User: Which surface of RlpA, the endolytic peptidoglycan transglycosylase from Pseudomonadota, does this 67-residue minibinder cover? Here are the two chains.
Target sequence: MSGRRRFLWILLAAPLLAGGCASSPHQADAPVVIASWYGPGFHGRRTASGERFDMNAMTAAHRTLPFGTRVRVRSLETGREVVVRINDRGPARRDRAIDLSRAAARALGMERQGLARVQIWPE
Starting binder: MKLDFEAKEDYREDLEYFGKYIIEEKGISEELVQKFAKEYVEKYAKGDTPVSASKLHSYYLDFMAKQ

In silico complex, binder last:
């Protein structure tokens, strides 16, 4: 048993790098929740953080996550993912967990439908 | 548009701005906007609660679904 075992372990420990898109191993276990979005009519209005809502920025409302928290959002319908920054409180409806900016909803491919089944992870 | 009732300044500003938008872009009557705005202020403008665009959006959708 020689020092060459380090090279063999490296080769054995470097399995197929199939995922060029690195995702968290626990993403599949996150609960499914409903996202909505808001945009026209609210652009330039104050959010609960005091920041002005910019419908073109990657932001979202959440009832309890600290402002500034970055949240990864994955659509079950499209498989797309975005990262949003929490800057507002809401949505007020209990059957929805997150209210996305127009830009985030567009990037997820949910803008037309208005609602989407998503998984969310604070980073 | 202008609210026909008294409200805290930040709530009044947001509701007058949004009310103008839905009158002009969604065809909502001013009378219905005044009703919406009164109900929204009654529900959310308690104490020092800050304005929230997402809460306004959620309440608008819920209110319109009941009309």
């Amino acid at each position: 048993m020689s020092g060459r075992r380090r090279f063999l372990w490296i080769l054995l420990a470097a399995p197929l790098l199939a995922g060029g898109c690195a995702s968290s191993p626990h993403q599949a276990d996150a609960p499914v929740v409903i996202a909505s979005w808001y945009g026209p009519g609210f652009h330039g209005r104050r959010t609960a953080s005091g920041e002005r809502f910019d419908m073109n920025a990657m932001t979202a409302a959440h009832r309890t996550l600290p402002f500034g928290t970055r949240v990864r959002v994955r659509s079950l319908e499209t498989g797309r993912e975005v990262v949003v920054r929490i800057n507002d409180r809401g949505p007020a409806r209990r059957d929805r967990a997150i209210d996305l900016s127009r830009a985030a909803a567009r990037a997820l491919g949910m803008e037309r439908q208005g609602l989407a089944r998503v998984q969310i992870w604070p980073e | 548009m202008k609210l026909d009732f008294e409200a805290k300044e930040d709530y009044r500003e947001d509701l007058e701005y949004f009310g103008k938008y839905i009158i002009e872009e969604k065809g909502i009557s001013e009378e219905l906007v005044q009703k919406f705005a009164k109900e929204y202020v009654e529900k959310y403008a308690k104490g020092d609660t800050p304005v929230s665009a997402s809460k306004l959006h959620s309440y608008y959708l819920d209110f319109m679904a009941k009309q």

Advisor: It covers a patch with three characters. One edge is basic, with R45 and R46. The middle is a shallow, partly aromatic surface of Y38, P40, G41 and F42. The far side is a loop from D88 to R93, with D99 close by. The binder's helix 1 lies along the basic edge and the P40–F42 stretch, while a loop and helix 3 cover the rest. Structures and binding verdicts alike are computed, the verdicts being drawn from the modelled interfaces; nothing here is measured.

User: Trial 1 is Y21H/K55R. On helix 1, Y21 packs against the target's P40 and G41; on helix 3, K55 lies against its R89. So if I introduce Y21H/K55R, does predicted binding go down?

Advisor: Yes, it drops, and the parent sequence stays. The model finds no reliable placement for this variant, so its new contacts can't be read. Histidine offers a smaller ring than tyrosine, which may matter, but the pair can't be separated.

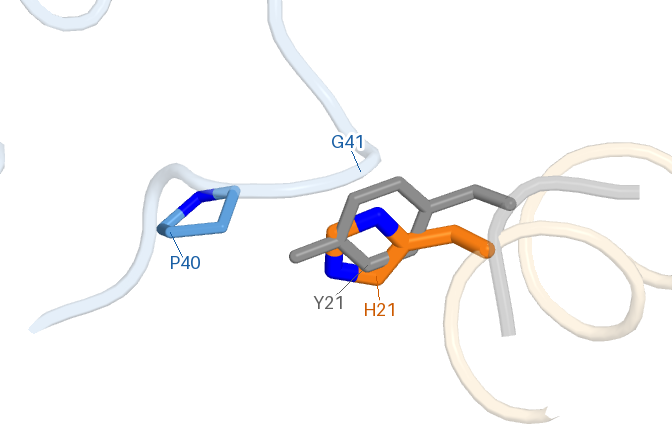
Close-up of Y21H beside target residues P40 and G41, with the old side chain gray, the new one orange and the target blue. Here and below, any dashes link polar atoms that lie close in one sampled model; a bond that most other predictions lack is treated as absent in the text.

User: Trial 2 is H57F/S58D, both on helix 3. H57 hydrogen-bonds to the backbone of the target's W37 and to D99, and packs on Y38 and F42. S58 hydrogen-bonds to the backbone of A92 and rests on it. Is predicted binding enhanced by the H57F/S58D variant?

Advisor: No, it is greatly diminished, and the parent sequence is kept. The variant has no dependable modelled pose. Phenylalanine keeps a ring but can't form histidine's hydrogen bonds, a probable part of the loss; the share due to S58D is unknown.

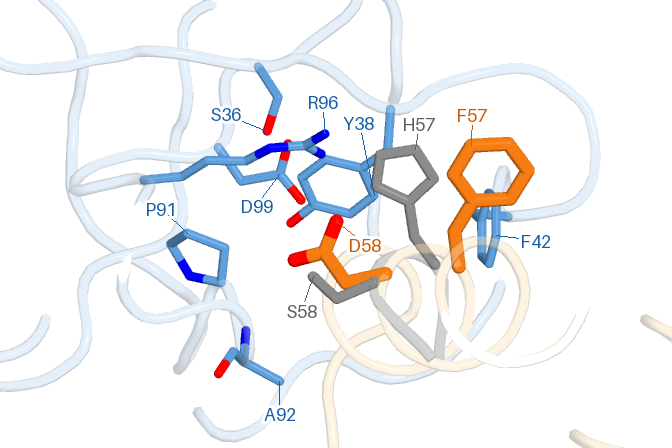
H57F and S58D, laid onto the earlier design's pose, near target residues Y38, F42, P91, A92 and D99.

User: Trial 3 is H57R alone, replacing the same histidine and its contacts with W37, Y38, F42 and D99 of the target. Is this variant predicted to improve on the running best?

Advisor: No, it's a step backward, so H57 remains. Again the modelled position is too uncertain to list contacts. Arginine is polar but lacks an aromatic ring, so histidine's combination of the two may be what this spot uses.

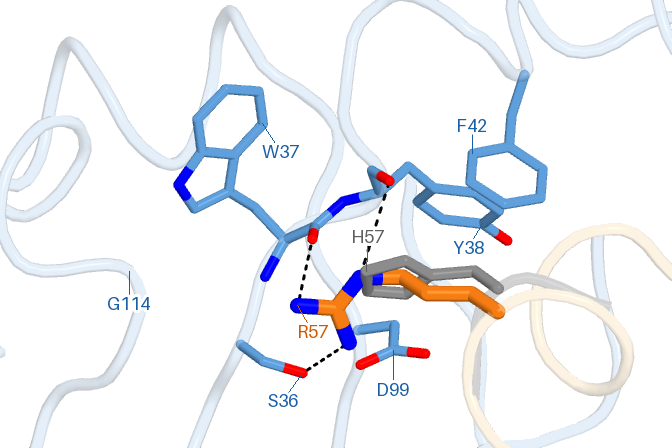
Close-up of H57R with target residues W37, Y38, F42 and D99.

User: Trial 4 is P50A/S58D. P50, in the loop before helix 3, packs on the target's A48; S58 makes its hydrogen bond and packing contact at A92. With both substitutions in, does predicted binding go down?

Advisor: Yes, it drops sharply, and the parent sequence is unchanged. No trustworthy pose emerges. Aspartate puts a charge where a small neutral side chain met an alanine, a plausible cost, but P50A could contribute too.

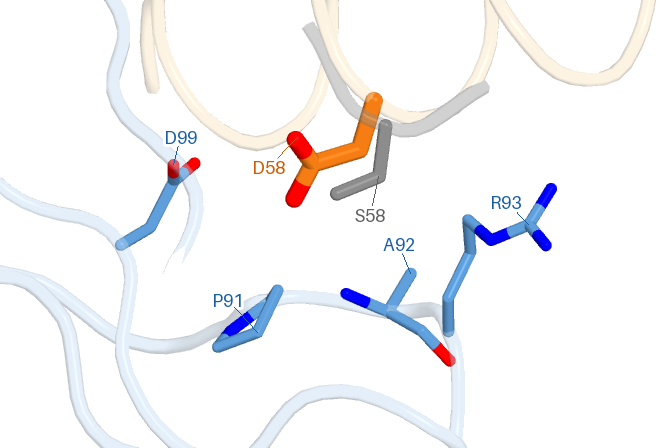
S58D, laid onto the earlier design's pose, beside target residues P91, A92, R93 and D99.

User: Trial 5 is Y21Q, a single substitution at the helix 1 tyrosine that packs on the target's P40 and G41. Is binding predicted to be enhanced?

Advisor: No, it is much diminished, and Y21 stays. The model can't place this variant with confidence. Glutamine has no aromatic ring to lay against proline and glycine, which probably explains some of the loss.

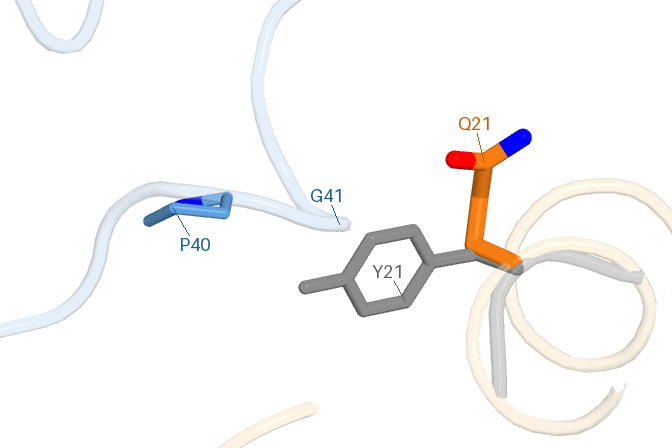
Y21Q, laid onto the earlier design's pose, beside target residues P40 and G41.

User: Trial 6 is S52V. In the loop, S52 hydrogen-bonds to the target's D88 and to the backbone of R89. Is S52V a predicted improvement over the running best?

Advisor: No, it's a large step backward, and the serine is retained. The resulting pose is unreliable. Valine is similar in size but has no hydroxyl, so it can't make either hydrogen bond; that is the likely reason.

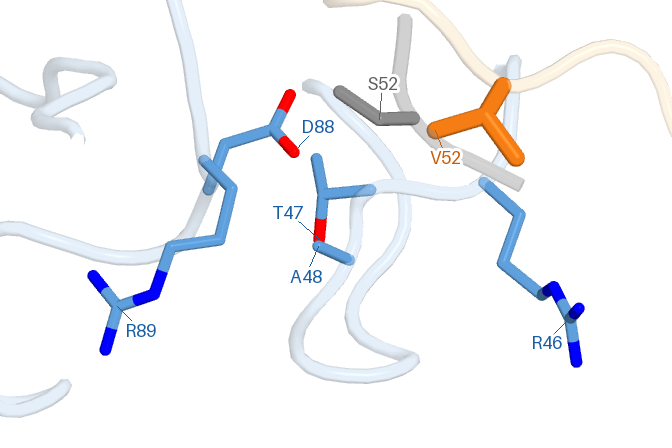
Close-up of S52V with target residues R46, T47, A48, D88 and R89.

User: Trial 7 is Y21I/S58H. Y21 still packs on the target's P40 and G41, and S58 still bonds to and packs on A92. Do these two together lower predicted binding?

Advisor: Yes, it falls a long way, and neither is carried forward. The pose isn't settled enough to show new contacts. Isoleucine is greasy but not aromatic, and histidine is much bulkier than serine; either change could hurt, and this trial can't say which.

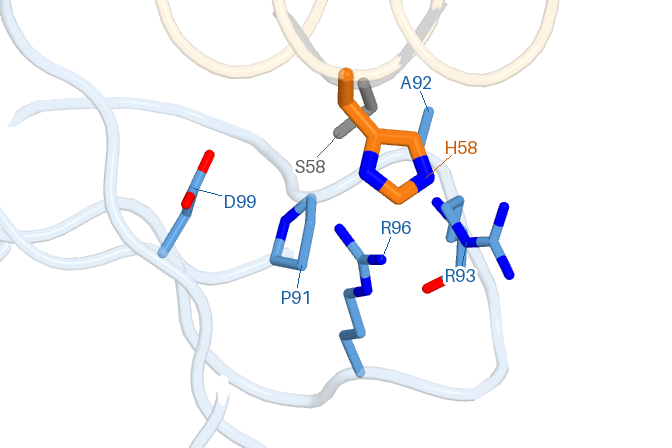
S58H, laid onto the earlier design's pose, near target residues P91, A92, R93 and D99.

User: Trial 8 is A53P/K55L, at the start of helix 3. A53 packs on the target's Y38 and F42, and its backbone hydrogen-bonds to R46 and D88. K55 packs on R89. Is predicted binding enhanced?

Advisor: Yes, greatly enhanced, and both substitutions enter the parent sequence. P53 touches Y38, F42, R46 and T47, though the old backbone bonds are gone. L55 reaches R89, G90 and A92, and S58 adds P91. Helix 1 loses its contacts with R46, leaving D14 paired with R45 alone. More nonpolar contact probably helps, but the two substitutions can't be credited separately.

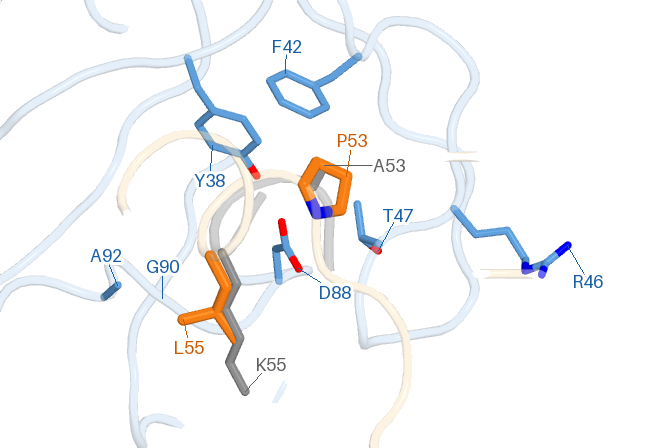
Close-up of A53P and K55L with target residues Y38, F42, R46, T47, D88, G90 and A92.

User: Trial 9 is Y21R on that new parent, where Y21 still packs on the target's P40 and G41. Is it a predicted improvement?

Advisor: No, it's a step backward, so the tyrosine stays. R21 does hydrogen-bond to the backbone of P40 and pack on G41, and D14 regains R46. However, V51 loses its backbone bond to A48, and H57 loses Y38. Losing the aromatic ring may again be the cost.

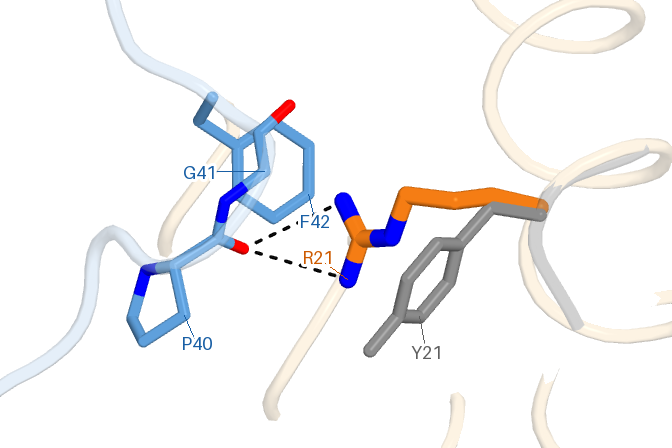
Y21R with the old binder laid onto the new pose, near target residues P40, G41 and F42.

User: Trial 10 is D14Y. On helix 1, D14 forms a salt bridge with the target's R45. If I introduce D14Y, does predicted binding go down?

Advisor: Yes, it drops heavily, and D14 is kept. Y14 packs on R45 and hydrogen-bonds to the backbone of R46, while P50 loses A48. Tyrosine carries no negative charge to pair with arginine, the likeliest reason.

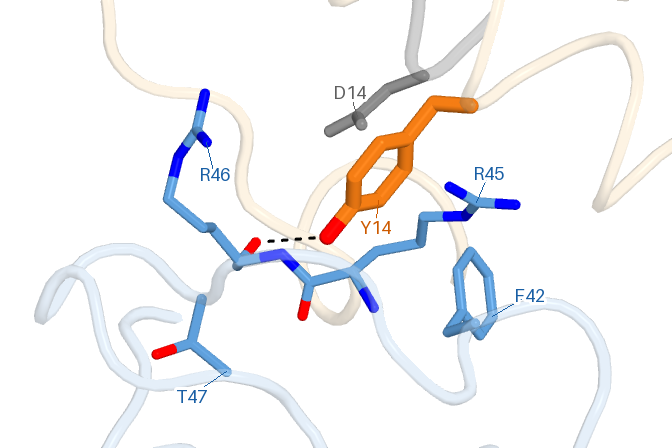
Close-up of D14Y with target residues F42, R45, R46 and T47.

User: Trial 11 is D14E, at the same position and with the same salt bridge to R45 at stake. Is predicted binding enhanced by this variant?

Advisor: Yes, enhanced, and E14 joins the parent sequence. The salt bridge to R45 persists. Y17 gains a hydrogen bond to the backbone of G41 and Y59 gains packing on A92, while Y21 gives up P40. Glutamate keeps the charge on a longer side chain, which may suit R45 better.

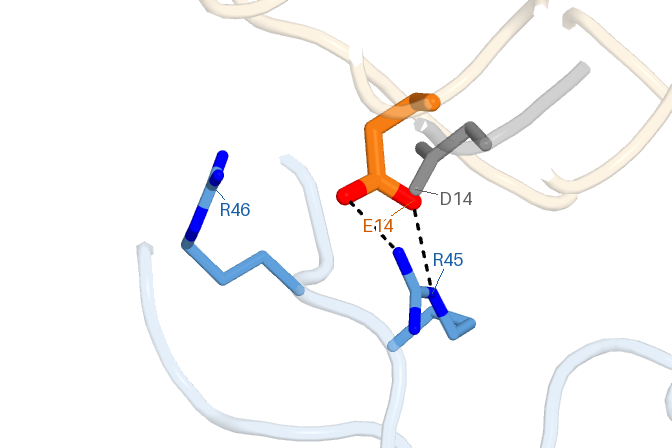
Close-up of D14E with target residues R45 and R46.

User: Trial 12 is E14R, which replaces the glutamate now bridged to the target's R45. Is it predicted to beat the running best?

Advisor: No, it's a step backward, and E14 remains. R14 packs on R45 and hydrogen-bonds to the backbone of R46, and the binder's E13 picks up a salt bridge with R45. Even so, placing positive charge beside a basic edge is probably unfavorable.

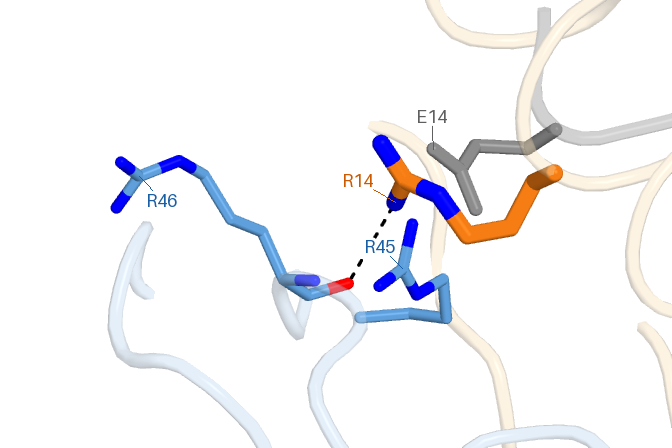
Close-up of E14R with target residues R45 and R46.

User: Trial 13 is E13W. E13, next along helix 1, only grazes the target's R45 and R46. Would this substitution lower predicted binding?

Advisor: Yes, it drops, and E13 stays. W13 makes no lasting contact with the target, and Y17 loses its bond to G41. Removing a negative charge near two arginines is one possible reason.

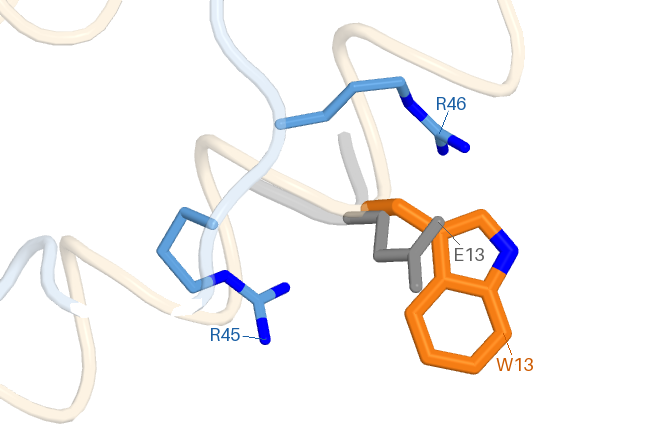
Close-up of E13W with target residues R45 and R46.

User: Trial 14 is Y17K. Y17 hydrogen-bonds to the backbone of the target's G41 and packs on R45. Is predicted binding enhanced?

Advisor: No, diminished, and the tyrosine is retained. K17 still packs on R45, but the bond to G41 is gone and H57 loses Y38. Lysine also brings a positive charge towards an arginine, which likely works against it.

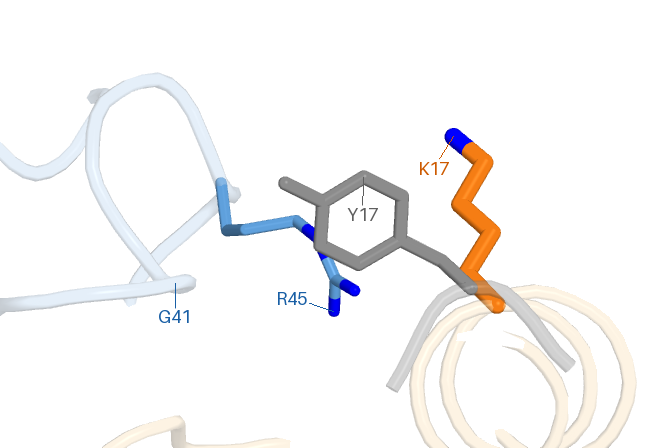
Close-up of Y17K with target residues G41 and R45.

User: Trial 15 is S54D/H57M on helix 3. S54 packs on the target's Y38 and D99 and hydrogen-bonds to D88 and D99; H57 packs on Y38 and F42. Is this pair a predicted improvement?

Advisor: No, it's a big step backward, and the parent sequence holds. No firm pose results. Aspartate would sit near two target aspartates, so repulsion is a fair guess, though H57M may share the blame.

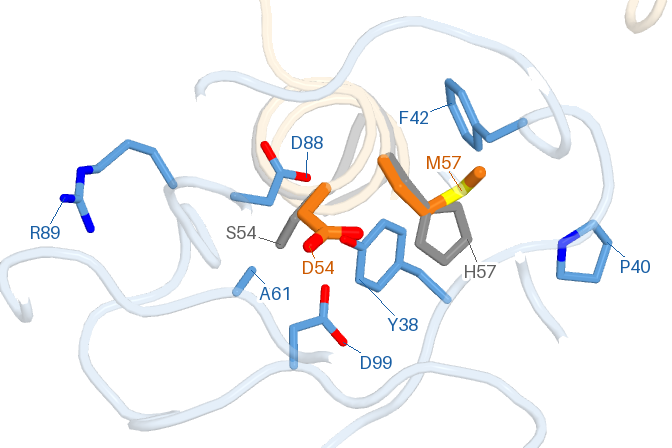
S54D and H57M, laid onto the earlier design's pose, near target residues Y38, F42, D88 and D99.

User: Trial 16 is Y59W. Y59, further along helix 3, packs on the target's A92. Does predicted binding go down with it?

Advisor: No, it holds about steady, and without a gain the parent sequence keeps Y59. W59 only brushes A92. Y17 loses its bond to G41 and S58 loses P91, while E14, F18 and Y21 pick up packing on R45, G41 and P40. These gains and losses may roughly cancel.

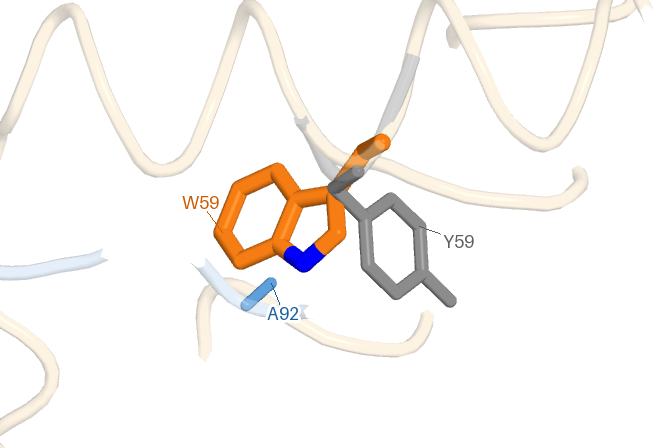
Close-up of Y59W with target residue A92.

User: Which sequence stands as the overall best?

Advisor: The parent from trial 11, which carries D14E, A53P and K55L and is predicted to bind far better than the start.
Best design: MKLDFEAKEDYREELEYFGKYIIEEKGISEELVQKFAKEYVEKYAKGDTPVSPSLLHSYYLDFMAKQ

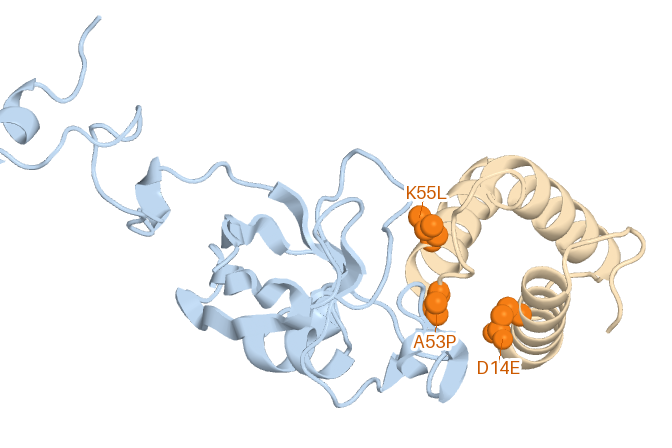
The whole complex, target pale blue and binder pale orange, with the side chains that differ from the start shown as orange spheres.

User: So what does this target want from a binder?

Advisor: The predictions favor a negative side chain at position 14 facing R45, with glutamate ahead of aspartate and both tyrosine and arginine worse. E13 also seems worth keeping. Tyrosines are preferred at 17 and 21 along R45, P40 and G41; at 21, glutamine and arginine each lose on their own.

In the loop, S52 needs its hydroxyl for D88 and R89. Proline at 53 and leucine at 55 are favored as a pair, supplying nonpolar contact from Y38 to A92. H57 looks best left as histidine: arginine alone is worse, and phenylalanine and methionine fail in combinations. Small, neutral serines at 54 and 58 also look preferable, though their replacements were only tried alongside other changes, as was P50A. Position 59 accepts tyrosine or tryptophan.

What to avoid, then, is added positive charge facing R45, loss of the polar group at 52 and, more tentatively, extra acid near D88 and D99.